Target, a TIGR01244 family phosphatase from an unclassified Hyphomicrobium: MPPIRPISDRVYISGWLGKDDFTNVKALGFQKVVNFRPDNEAQDQIPSTEAEAAARDAGLEYTHIPVTRQNLFTDDVVGKAAQEFASGERTLAYCASGQRAAIVWAAATVRSHPVDEVLSSAGGCGFDLRLVRDDLEAQAVRARQSPGFWDGRNSASVNDRQAFALGRAETSPYQRRTLLKPSG

Starting design, a minibinder of 71 residues: ERERIRRRFERDAREFREVYEEYRRRFGGDPRRAFDEYFENDEDFRRFLKEYYLRYLDVSLEEMARRLGFR

Folding the sequences together gives this model.
């Protein structure tokens, strides 16, 4: 069994599961598994159809939402994940290492929670997602702009994010070198 | 594709190591603190790290810091 990390009250994150792990997942009190790992990423990986059979045989609900670098912030992936995470069921979400599952959980959750709280929750269970802060903020903005519905959370967060984005490290010794140019 | 991206990251990692040694002189040799200051204050450093982070999706920020010599 890979380590299982509590990212919220109802959602937990892990790395990949083998065929025999699903019985243990059920025994730990989970009701649902979400597999974010595309098939055929590693030679020793079980296919999603086999994982689904093992999950259902153990008495778990199972959903496969394959995540790649091209689709992880799309409305299709994030929307499906949001539905799975909103069910109220105790859910284990996994991919190869758990990092994609945590990113997609964060993208779904910032639709209704402040970005700083979501980053703190992920960081508290071992997923430092600071590199995708801008993508998470874009998800939050996009959710407020959805047609036809007020969500009530739009005024304070814009000003806080704008203030937060202003420079803070005036005393940093490497400010004189503001650019490090990676190749490519 | 992945091999080309990996070789690019490793080449750029050597360049970042030189910046790390300059930064280390200023903060007294605490590499974790040096990484945090550079991460917070250099947008191109963050952009470089993010490119690799999203292309492989399983390489953690901690592992990238280790590869760059900050750990």
């Amino acid at each position: 069994m890979p380590p299982i990390r509590p990212i919220s009250d109802r959602v937990y994150i892990s790395g990949w599961l083998g065929k025999d792990d699903f019985t243990n997942v059920k025994a730990l009190g989970f009701q649902k598994v979400v597999n974010f790992r595309p098939d055929n990423e590693a030679q020793d990986q079980i296919p999603s159809t086999e994982a689904e059979a093992a999950a259902r045989d153990a008495g778990l609900e199972y959903t496969h939402i394959p995540v790649t670098r091209q689709n992880l912030f799309t409305d299709d992936v994030v929307g499906k994940a949001a539905q799975e995470f909103a069910s109220g069921e105790r859910t284990l979400a996994y991919c190869a290492s758990g990092q994609r599952a945590a990113i997609v959980w964060a993208a779904a959750t910032v639709r209704s929670h402040p970005v700083d709280e979501v980053l703190s929750s992920a960081g508290g269970c071992g997923f430092d997602l600071r590199l995708v802060r801008d993508d998470l903020e874009a998800q939050a903005v996009r959710a407020r702009q959805s047609p036809g519905f007020w969500d009530g959370r739009n005024s304070a967060s814009v000003n806080d994010r704008q203030a937060f984005a202003l420079g803070r490290a005036e005393t940093s010794p490497y400010q004189r070198r503001t650019l490090l140019k990676p190749s490519g | 594709e992945r091999e080309r991206i990996r070789r690019r990251f490793e080449r750029d990692a050597r360049e970042f190591r030189e910046v790390y040694e300059e930064y280390r002189r200023r903060f007294g040799g605490d590499p974790r603190r040096a990484f945090d200051e550079y991460f917070e204050n250099d947008e191109d450093f963050r952009r470089f790290l993010k490119e690799y982070y999203l292309r492989y999706l399983d390489v953690s920020l901690e592992e990238m810091a280790r590869r760059l010599g900050f750990r």

The site combines a hydrophobic patch (target I103, L131 and V132) with polar and charged neighbours, including R69, S97, Q99, R100, R130 and D135. The binder lays Y53, on helix 3, against the patch, while its loop from L57 to V59 meets target S97, Q99 and R100. Binder V19, Y38, D42 and D44 reach a separate stretch, target R177 to L180.

No affinity measurements underlie what follows; structures and outcomes alike are predictions. Each step mutates the template, meaning the best design so far, and is compared with it.

Problem 1. Does the E37F/D42E variant gain or lose predicted affinity?

Solution. It loses a great deal, and the template stays. Binder E37, on helix 2, has no steady contact, whereas loop residue D42 rests against target L179 and hydrogen-bonds to the backbone of L180. A longer acid may spoil that fit, but the variant cannot be placed reliably on the target.

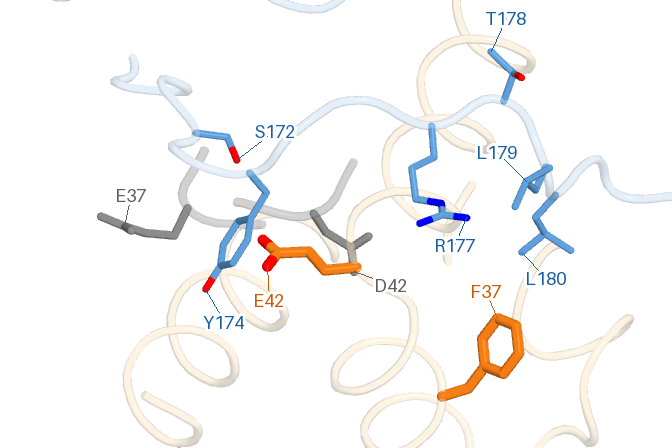
D42E and E37F near target R177, L179 and L180, with old side chains gray, new ones orange and target residues blue. Only one of the repeated predictions is pictured each time, with dashes for its possible hydrogen bonds; the text goes by what most predictions agree on, which may be fewer bonds.

Problem 2. Suppose someone swaps in D12A, L54E and M64F. Is that an upgrade for binding?

Solution. No, it is a large predicted downgrade. Binder D12 (helix 1) has no lasting contact, L54 (helix 3) grazes target R69, L72 and V132, and M64 (helix 4) grazes target L131. No dependable complex emerges. A charge at position 54, so near hydrophobic side chains, is one possible cause.

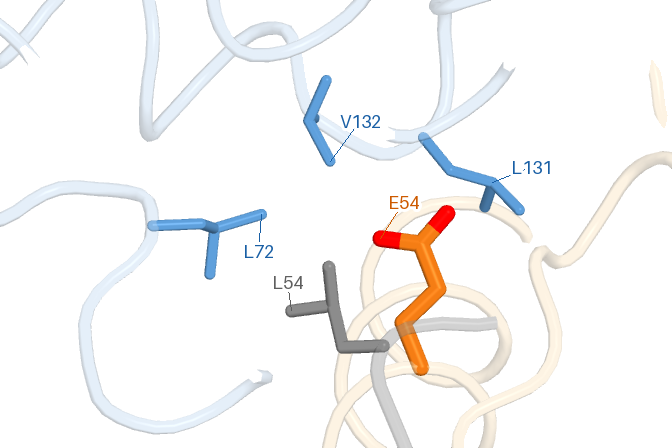
L54E laid onto the template's pose, with target L72, L131 and V132.

Problem 3. Would D58Y with L61Y count as an affinity-maturing change?

Solution. No, predicted affinity erodes sharply. Binder loop residue D58 hydrogen-bonds to target S97 and forms a salt bridge with R100, despite the nearby negative charge of target E41. Binder L61, on helix 4, leans on target D128 and L131. The tyrosines remove a charge and add bulk, either of which may explain why the binding mode becomes uncertain.

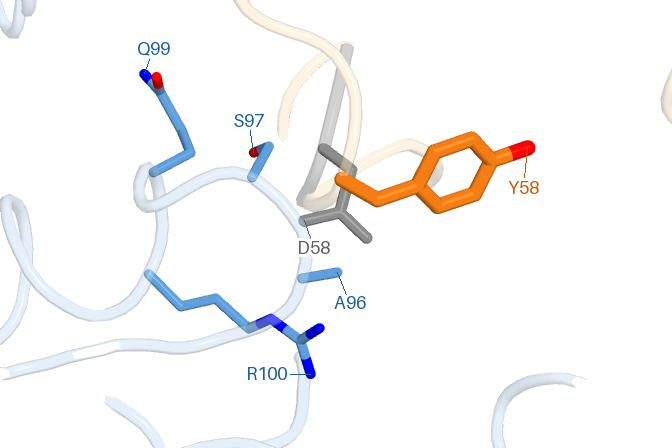
D58Y beside target A96, S97, Q99 and R100.

Problem 4. If we swap in E40S and L57S, does the binder hold onto the target any differently?

Solution. Yes, it is predicted to lose much of its hold, with no clear docking position. Binder E40 (helix 2) has no regular partner, but loop residue L57 lies against target R69 and R100, and its backbone hydrogen-bonds to Q99. Serine is probably too small and polar to cover the arginines' hydrocarbon stems.

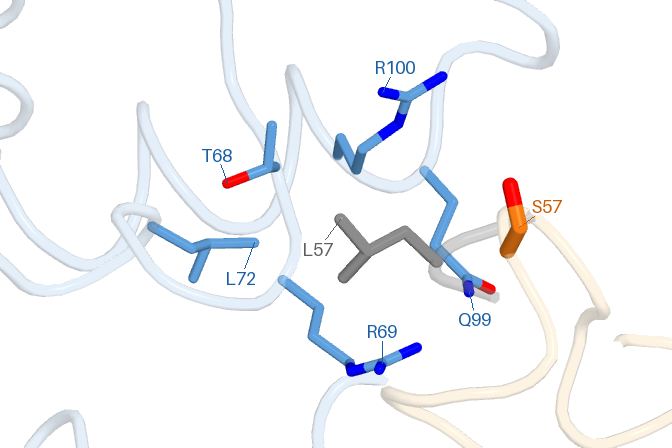
L57S among target R69, L72, Q99 and R100.

Problem 5. Suppose F39I and R55S are introduced. What happens to binding?

Solution. It is predicted to improve, and this variant becomes the template. On helix 2, binder F39 touches target R130 and L131; in the shifted pose, I39 keeps only R130. On helix 3, binder R55 merely brushes target R69, whereas S55 hydrogen-bonds to it. Replacing a positive charge beside an arginine plausibly helps, though neither mutation is tested alone.

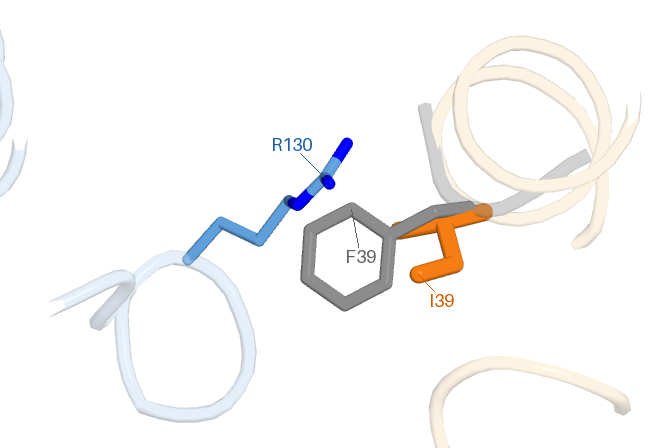
F39I beside target R130, with the old binder laid onto the new pose.

Problem 6. Tell me, does the Y23W/E37Y/L61Y variant gain or lose affinity?

Solution. It loses heavily in the prediction and yields no trustworthy complex. In the template, binder Y23 (helix 1) rests on target L180, which binder E37 skims, and binder L61 sits against target R130 and L131. L61Y appears in a second large loss, suggesting limited room there, but other mutations accompany it both times.

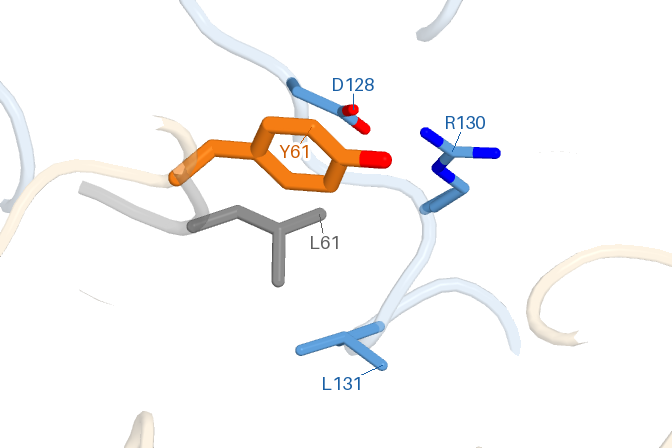
L61Y laid onto the template's pose, with target D128, R130 and L131.

Problem 7. Suppose someone swaps in D36E and E37W. Is that an upgrade?

Solution. No, it is a steep computed downgrade. Both sit on helix 2. Binder E36 preserves the salt bridge from D36 to target R130, and position 37 trades a faint touch on target L180 for one on S172. The pose moves, bringing binder I39 onto target L131. These contacts do not explain the loss.

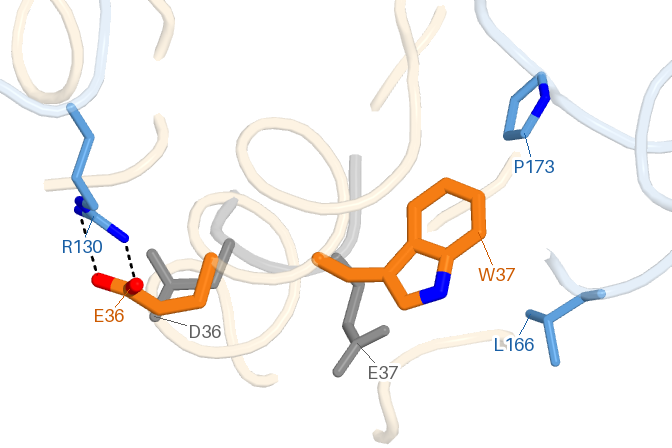
E37W and D36E with target R130, L166 and P173, the old binder laid onto the new pose.

Problem 8. Would Y53F with M64F be considered affinity-maturing?

Solution. No, modelled affinity erodes badly. Binder Y53 contacts target Q99, I103, L131 and V132, while F53, in an altered pose, keeps only Q99 and L131. Position 64 has no steady contact either way. Target D134 gains a salt bridge with binder R46 but also a like-charged neighbour, binder E43. Poorer coverage of the patch may matter, and either mutation could be responsible.

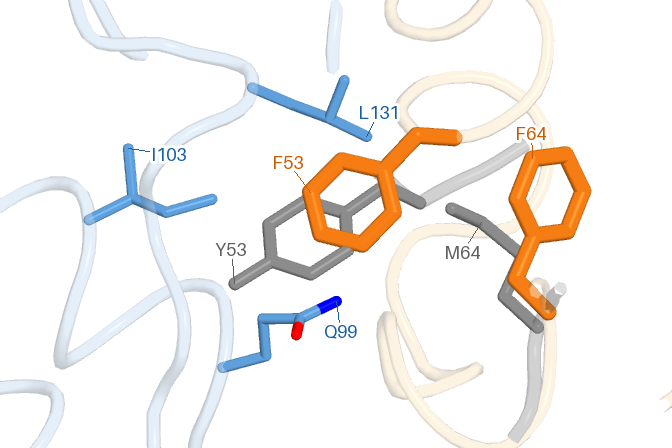
Y53F and M64F with target Q99, I103 and L131, the old binder laid onto the new pose.

Problem 9. If we swap in Y23G and I39E, does the binder hold on any differently?

Solution. Yes, its expected hold is far weaker, and its placement is unresolved. The mutations remove side chains that rest on target L180 and R130, respectively. Glutamate could in principle pair with that arginine, but lost hydrophobic packing, or a helix loosened by glycine, may outweigh any attraction.

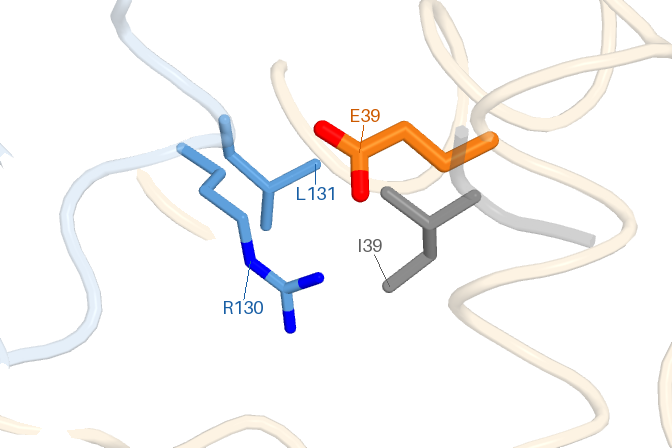
I39E near target R130 and L131.

Problem 10. Suppose R46Y and D58N are introduced. What happens to binding?

Solution. It is predicted to weaken greatly, leaving no reliable pose. Binder R46, on helix 3, only grazes target L131. Asparagine at 58 keeps the size of aspartate but lacks the charge for a salt bridge with target R100. Together with step 3, this suggests that the charge matters.

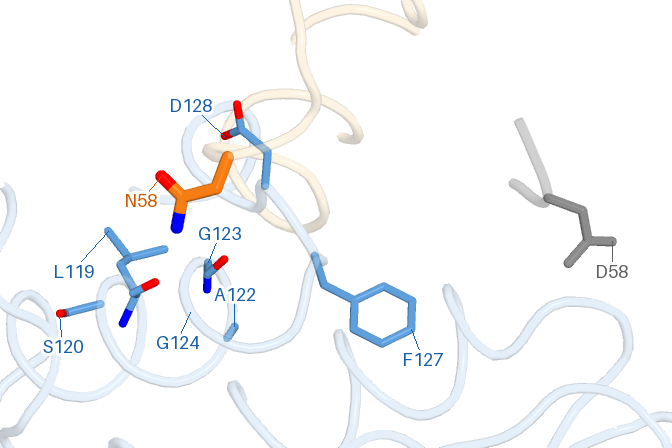
D58N laid onto the template's pose, with target residues including L119, F127 and D128.

Problem 11. Does the R32E/S55N/E62D variant gain or lose affinity?

Solution. It gains predicted affinity, and all three mutations enter the template. Binder positions 32 (helix 2) and 62 (helix 4) have no steady contacts before or after, and N55 only brushes target R69, where S55 makes a hydrogen bond. As the pose shifts, binder E43 and R46 meet target D134 and R133, while packing on target L131 and V132 thins. The contacts offer no clear reason for the gain.

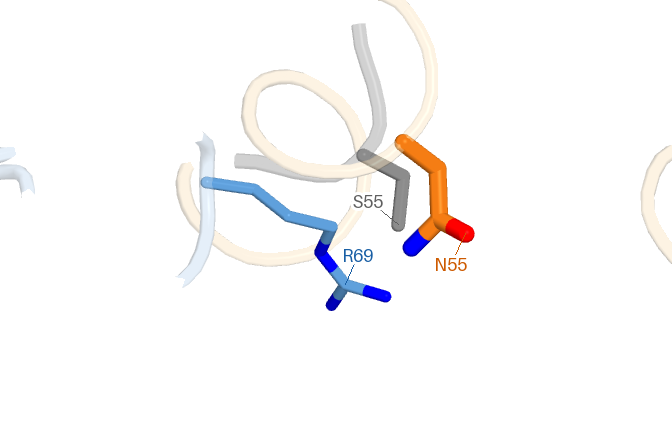
S55N beside target R69.

Problem 12. Suppose someone swaps in F35H and L49M. Is that an upgrade?

Solution. No, it is a major predicted downgrade. On helix 2, H35 loses the light touch of F35 on target R130. On helix 3, M49 presses on target L131, which L49 only skims. The repositioned binder gains backbone hydrogen bonds to target S97 and Q99 but gives up packing on R133 and D134. The contacts leave the loss unexplained; the binder's own core may be disturbed.

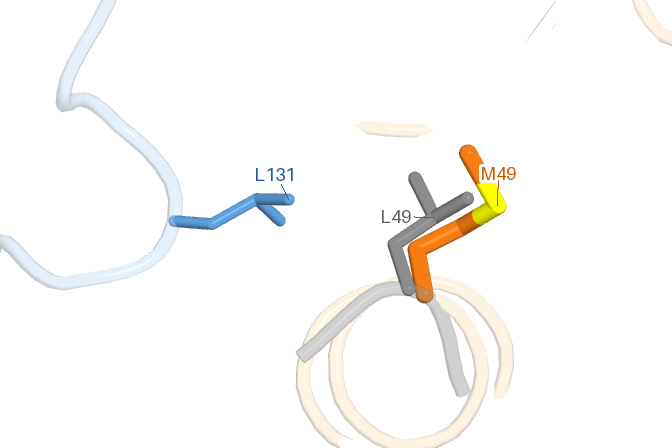
L49M beside target L131, with the old binder laid onto the new pose.

Problem 13. Would R46K with L57I count as affinity-maturing?

Solution. No, computed affinity falls steeply. Binder R46 lies against target R133 and forms a salt bridge with D134; K46 does neither and just grazes L131. Binder I57 adds target R69 and L72 to the R100 contact of L57, but the pose changes and the bridge from binder E40 to target R130 breaks. Extra packing apparently does not make up for what is lost.

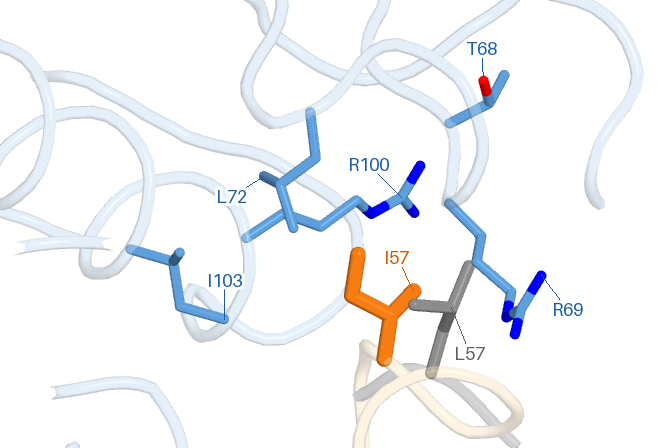
L57I among target T68, R69, L72, R100 and I103.

Problem 14. If we swap in E40R and Y53F, does the binder hold on any differently?

Solution. Yes, it is predicted to hold on better, and both mutations join the template. R40 gives up the salt bridge from E40 to target R130, while F53 keeps target Q99, I103 and L131 and adds V132. In the new pose, binder L49 meets target L131, the loop gains backbone hydrogen bonds to target S97 and Q99, and binder E43 leaves the like-charged target D134. Phenylalanine plausibly suits the hydrophobic patch, although step 8 shows that it is no guarantee.

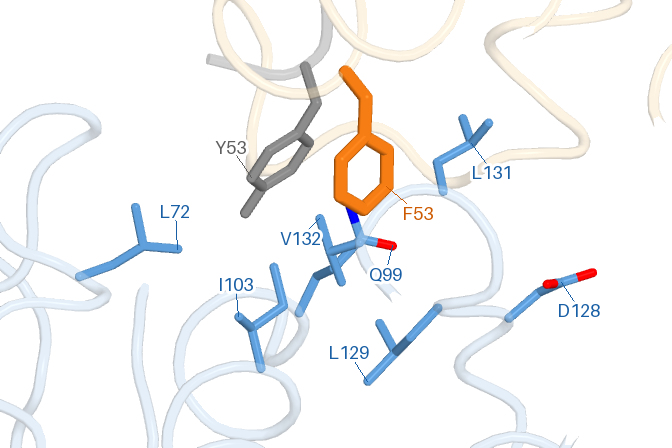
Y53F among target Q99, I103, L131 and V132.

Problem 15. Suppose F53Y and L54I are introduced. What happens to binding?

Solution. It is expected to weaken. Y53 touches the same target residues as F53. However, I54 only skims target R69, on which L54 rests, and binder N55 loses the hydrogen bond it makes to R69 in the current template. A looser grip on that arginine may be the cause, though the added hydroxyl cannot be excluded.

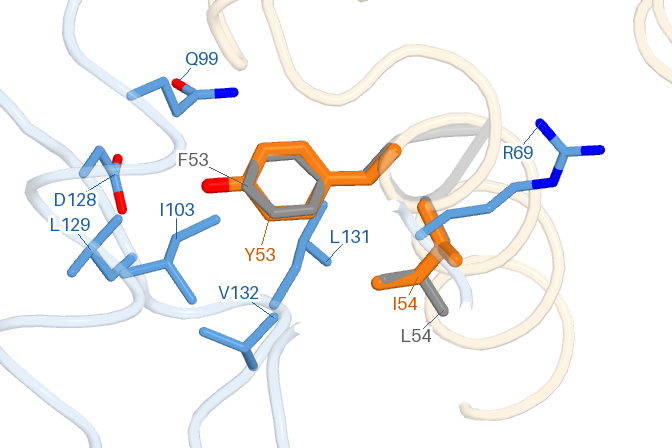
F53Y and L54I with target R69, Q99, I103, L131 and V132.

Problem 16. Tell me, does the V19A/V59D variant gain or lose affinity?

Solution. Neither; predicted affinity is about the same, and the template is kept. Binder position 19, on helix 1, now has no steady contact as either residue. In the loop, both V59 and D59 hydrogen-bond to target Q99 through the backbone, which probably explains the tolerance for such a different side chain.

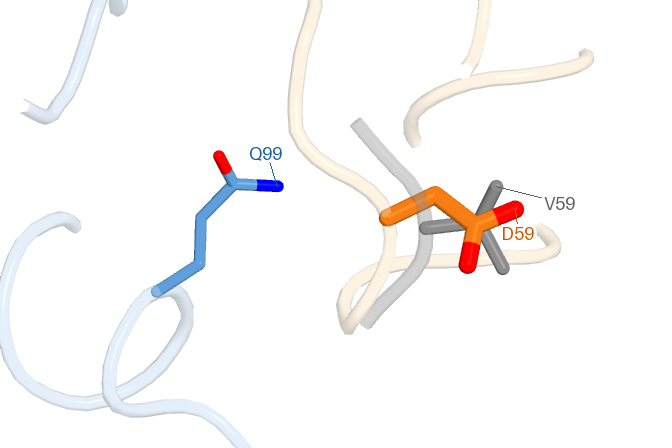
V59D beside target Q99.

Problem 17. Suppose someone swaps in F27A, N41R and F53V. Is that an upgrade?

Solution. No, it is a large predicted downgrade. Binder positions 27 (a loop) and 41 (helix 2) lack lasting contacts throughout. F53 spans the patch, whereas V53 scarcely reaches target L131. The binder shifts, and its L57 loses the backbone bond to target Q99. Valine is probably too short, though the other mutations could affect the fold.

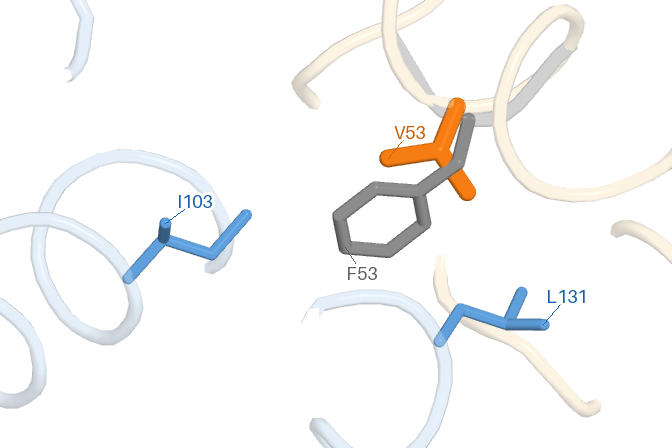
F53V with target I103 and L131, the old binder laid onto the new pose.

Problem 18. Would R40L, E51Y and L57Q together be considered affinity-maturing?

Solution. No, predicted affinity erodes severely, and no convincing complex forms. Binder R40 has no steady partner, but E51, on helix 3, forms a salt bridge with target R69, and binder L57 covers target R69 and R100. Removing the acid and making position 57 polar may undermine both charge pairing and packing around these arginines.

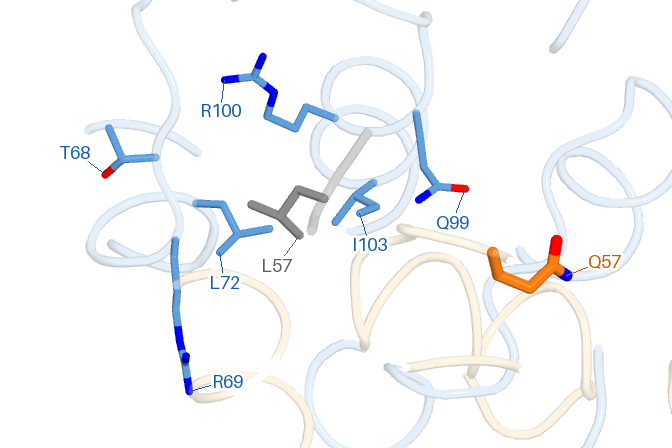
L57Q laid onto the template's pose, with target R69, L72, Q99 and R100.

The best design is the template from step 14, predicted to bind far better than the start. It carries R32E, F39I, E40R, Y53F, R55N (by way of serine) and E62D.

Final sequence: ERERIRRRFERDAREFREVYEEYRRRFGGDPERAFDEYIRNDEDFRRFLKEYFLNYLDVSLDEMARRLGFR

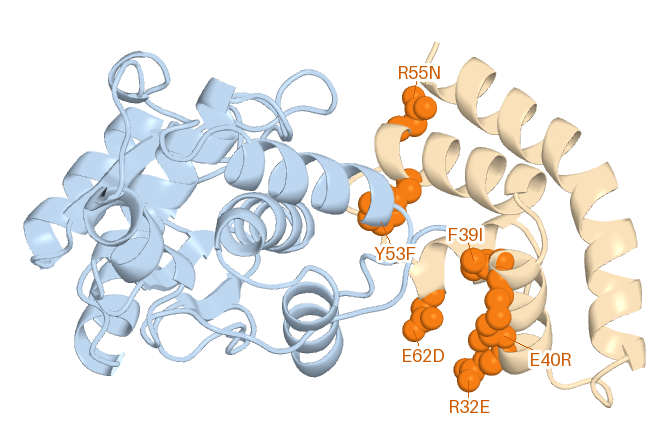
The final complex, with the target pale blue, the binder pale orange and side chains that differ from the start as orange spheres.

Because every step combines mutations, the preferences of this target are inferences. The predictions favor an aromatic ring at binder position 53, covering target Q99, I103, L131 and V132, with leucines at 49 and 61 also resting on target L131. In the binder's loop, they favor leucine at 57 against target R69 and R100, and aspartate at 58 to pair with R100. The loop's backbone bonds to target S97 and Q99, and position 59 accepts either valine or aspartate.

Around this core, the favored design meets target R69 with an acid at 51, leucine at 54 and a neutral hydrogen-bonding side chain at 55. Binder D36 and I39 supply charge and packing for target R130, and binder K50 pairs with target D135.

The predictions disfavor variants with a small side chain at 53, a polar one at 57, a neutral one at 58, tyrosine at 61, glutamate at 39 or 54, or isoleucine in place of leucine at 54 or 57. They also caution against judging a mutation by one contact: a variant can add packing and fare much worse, or surrender a peripheral salt bridge and fare better.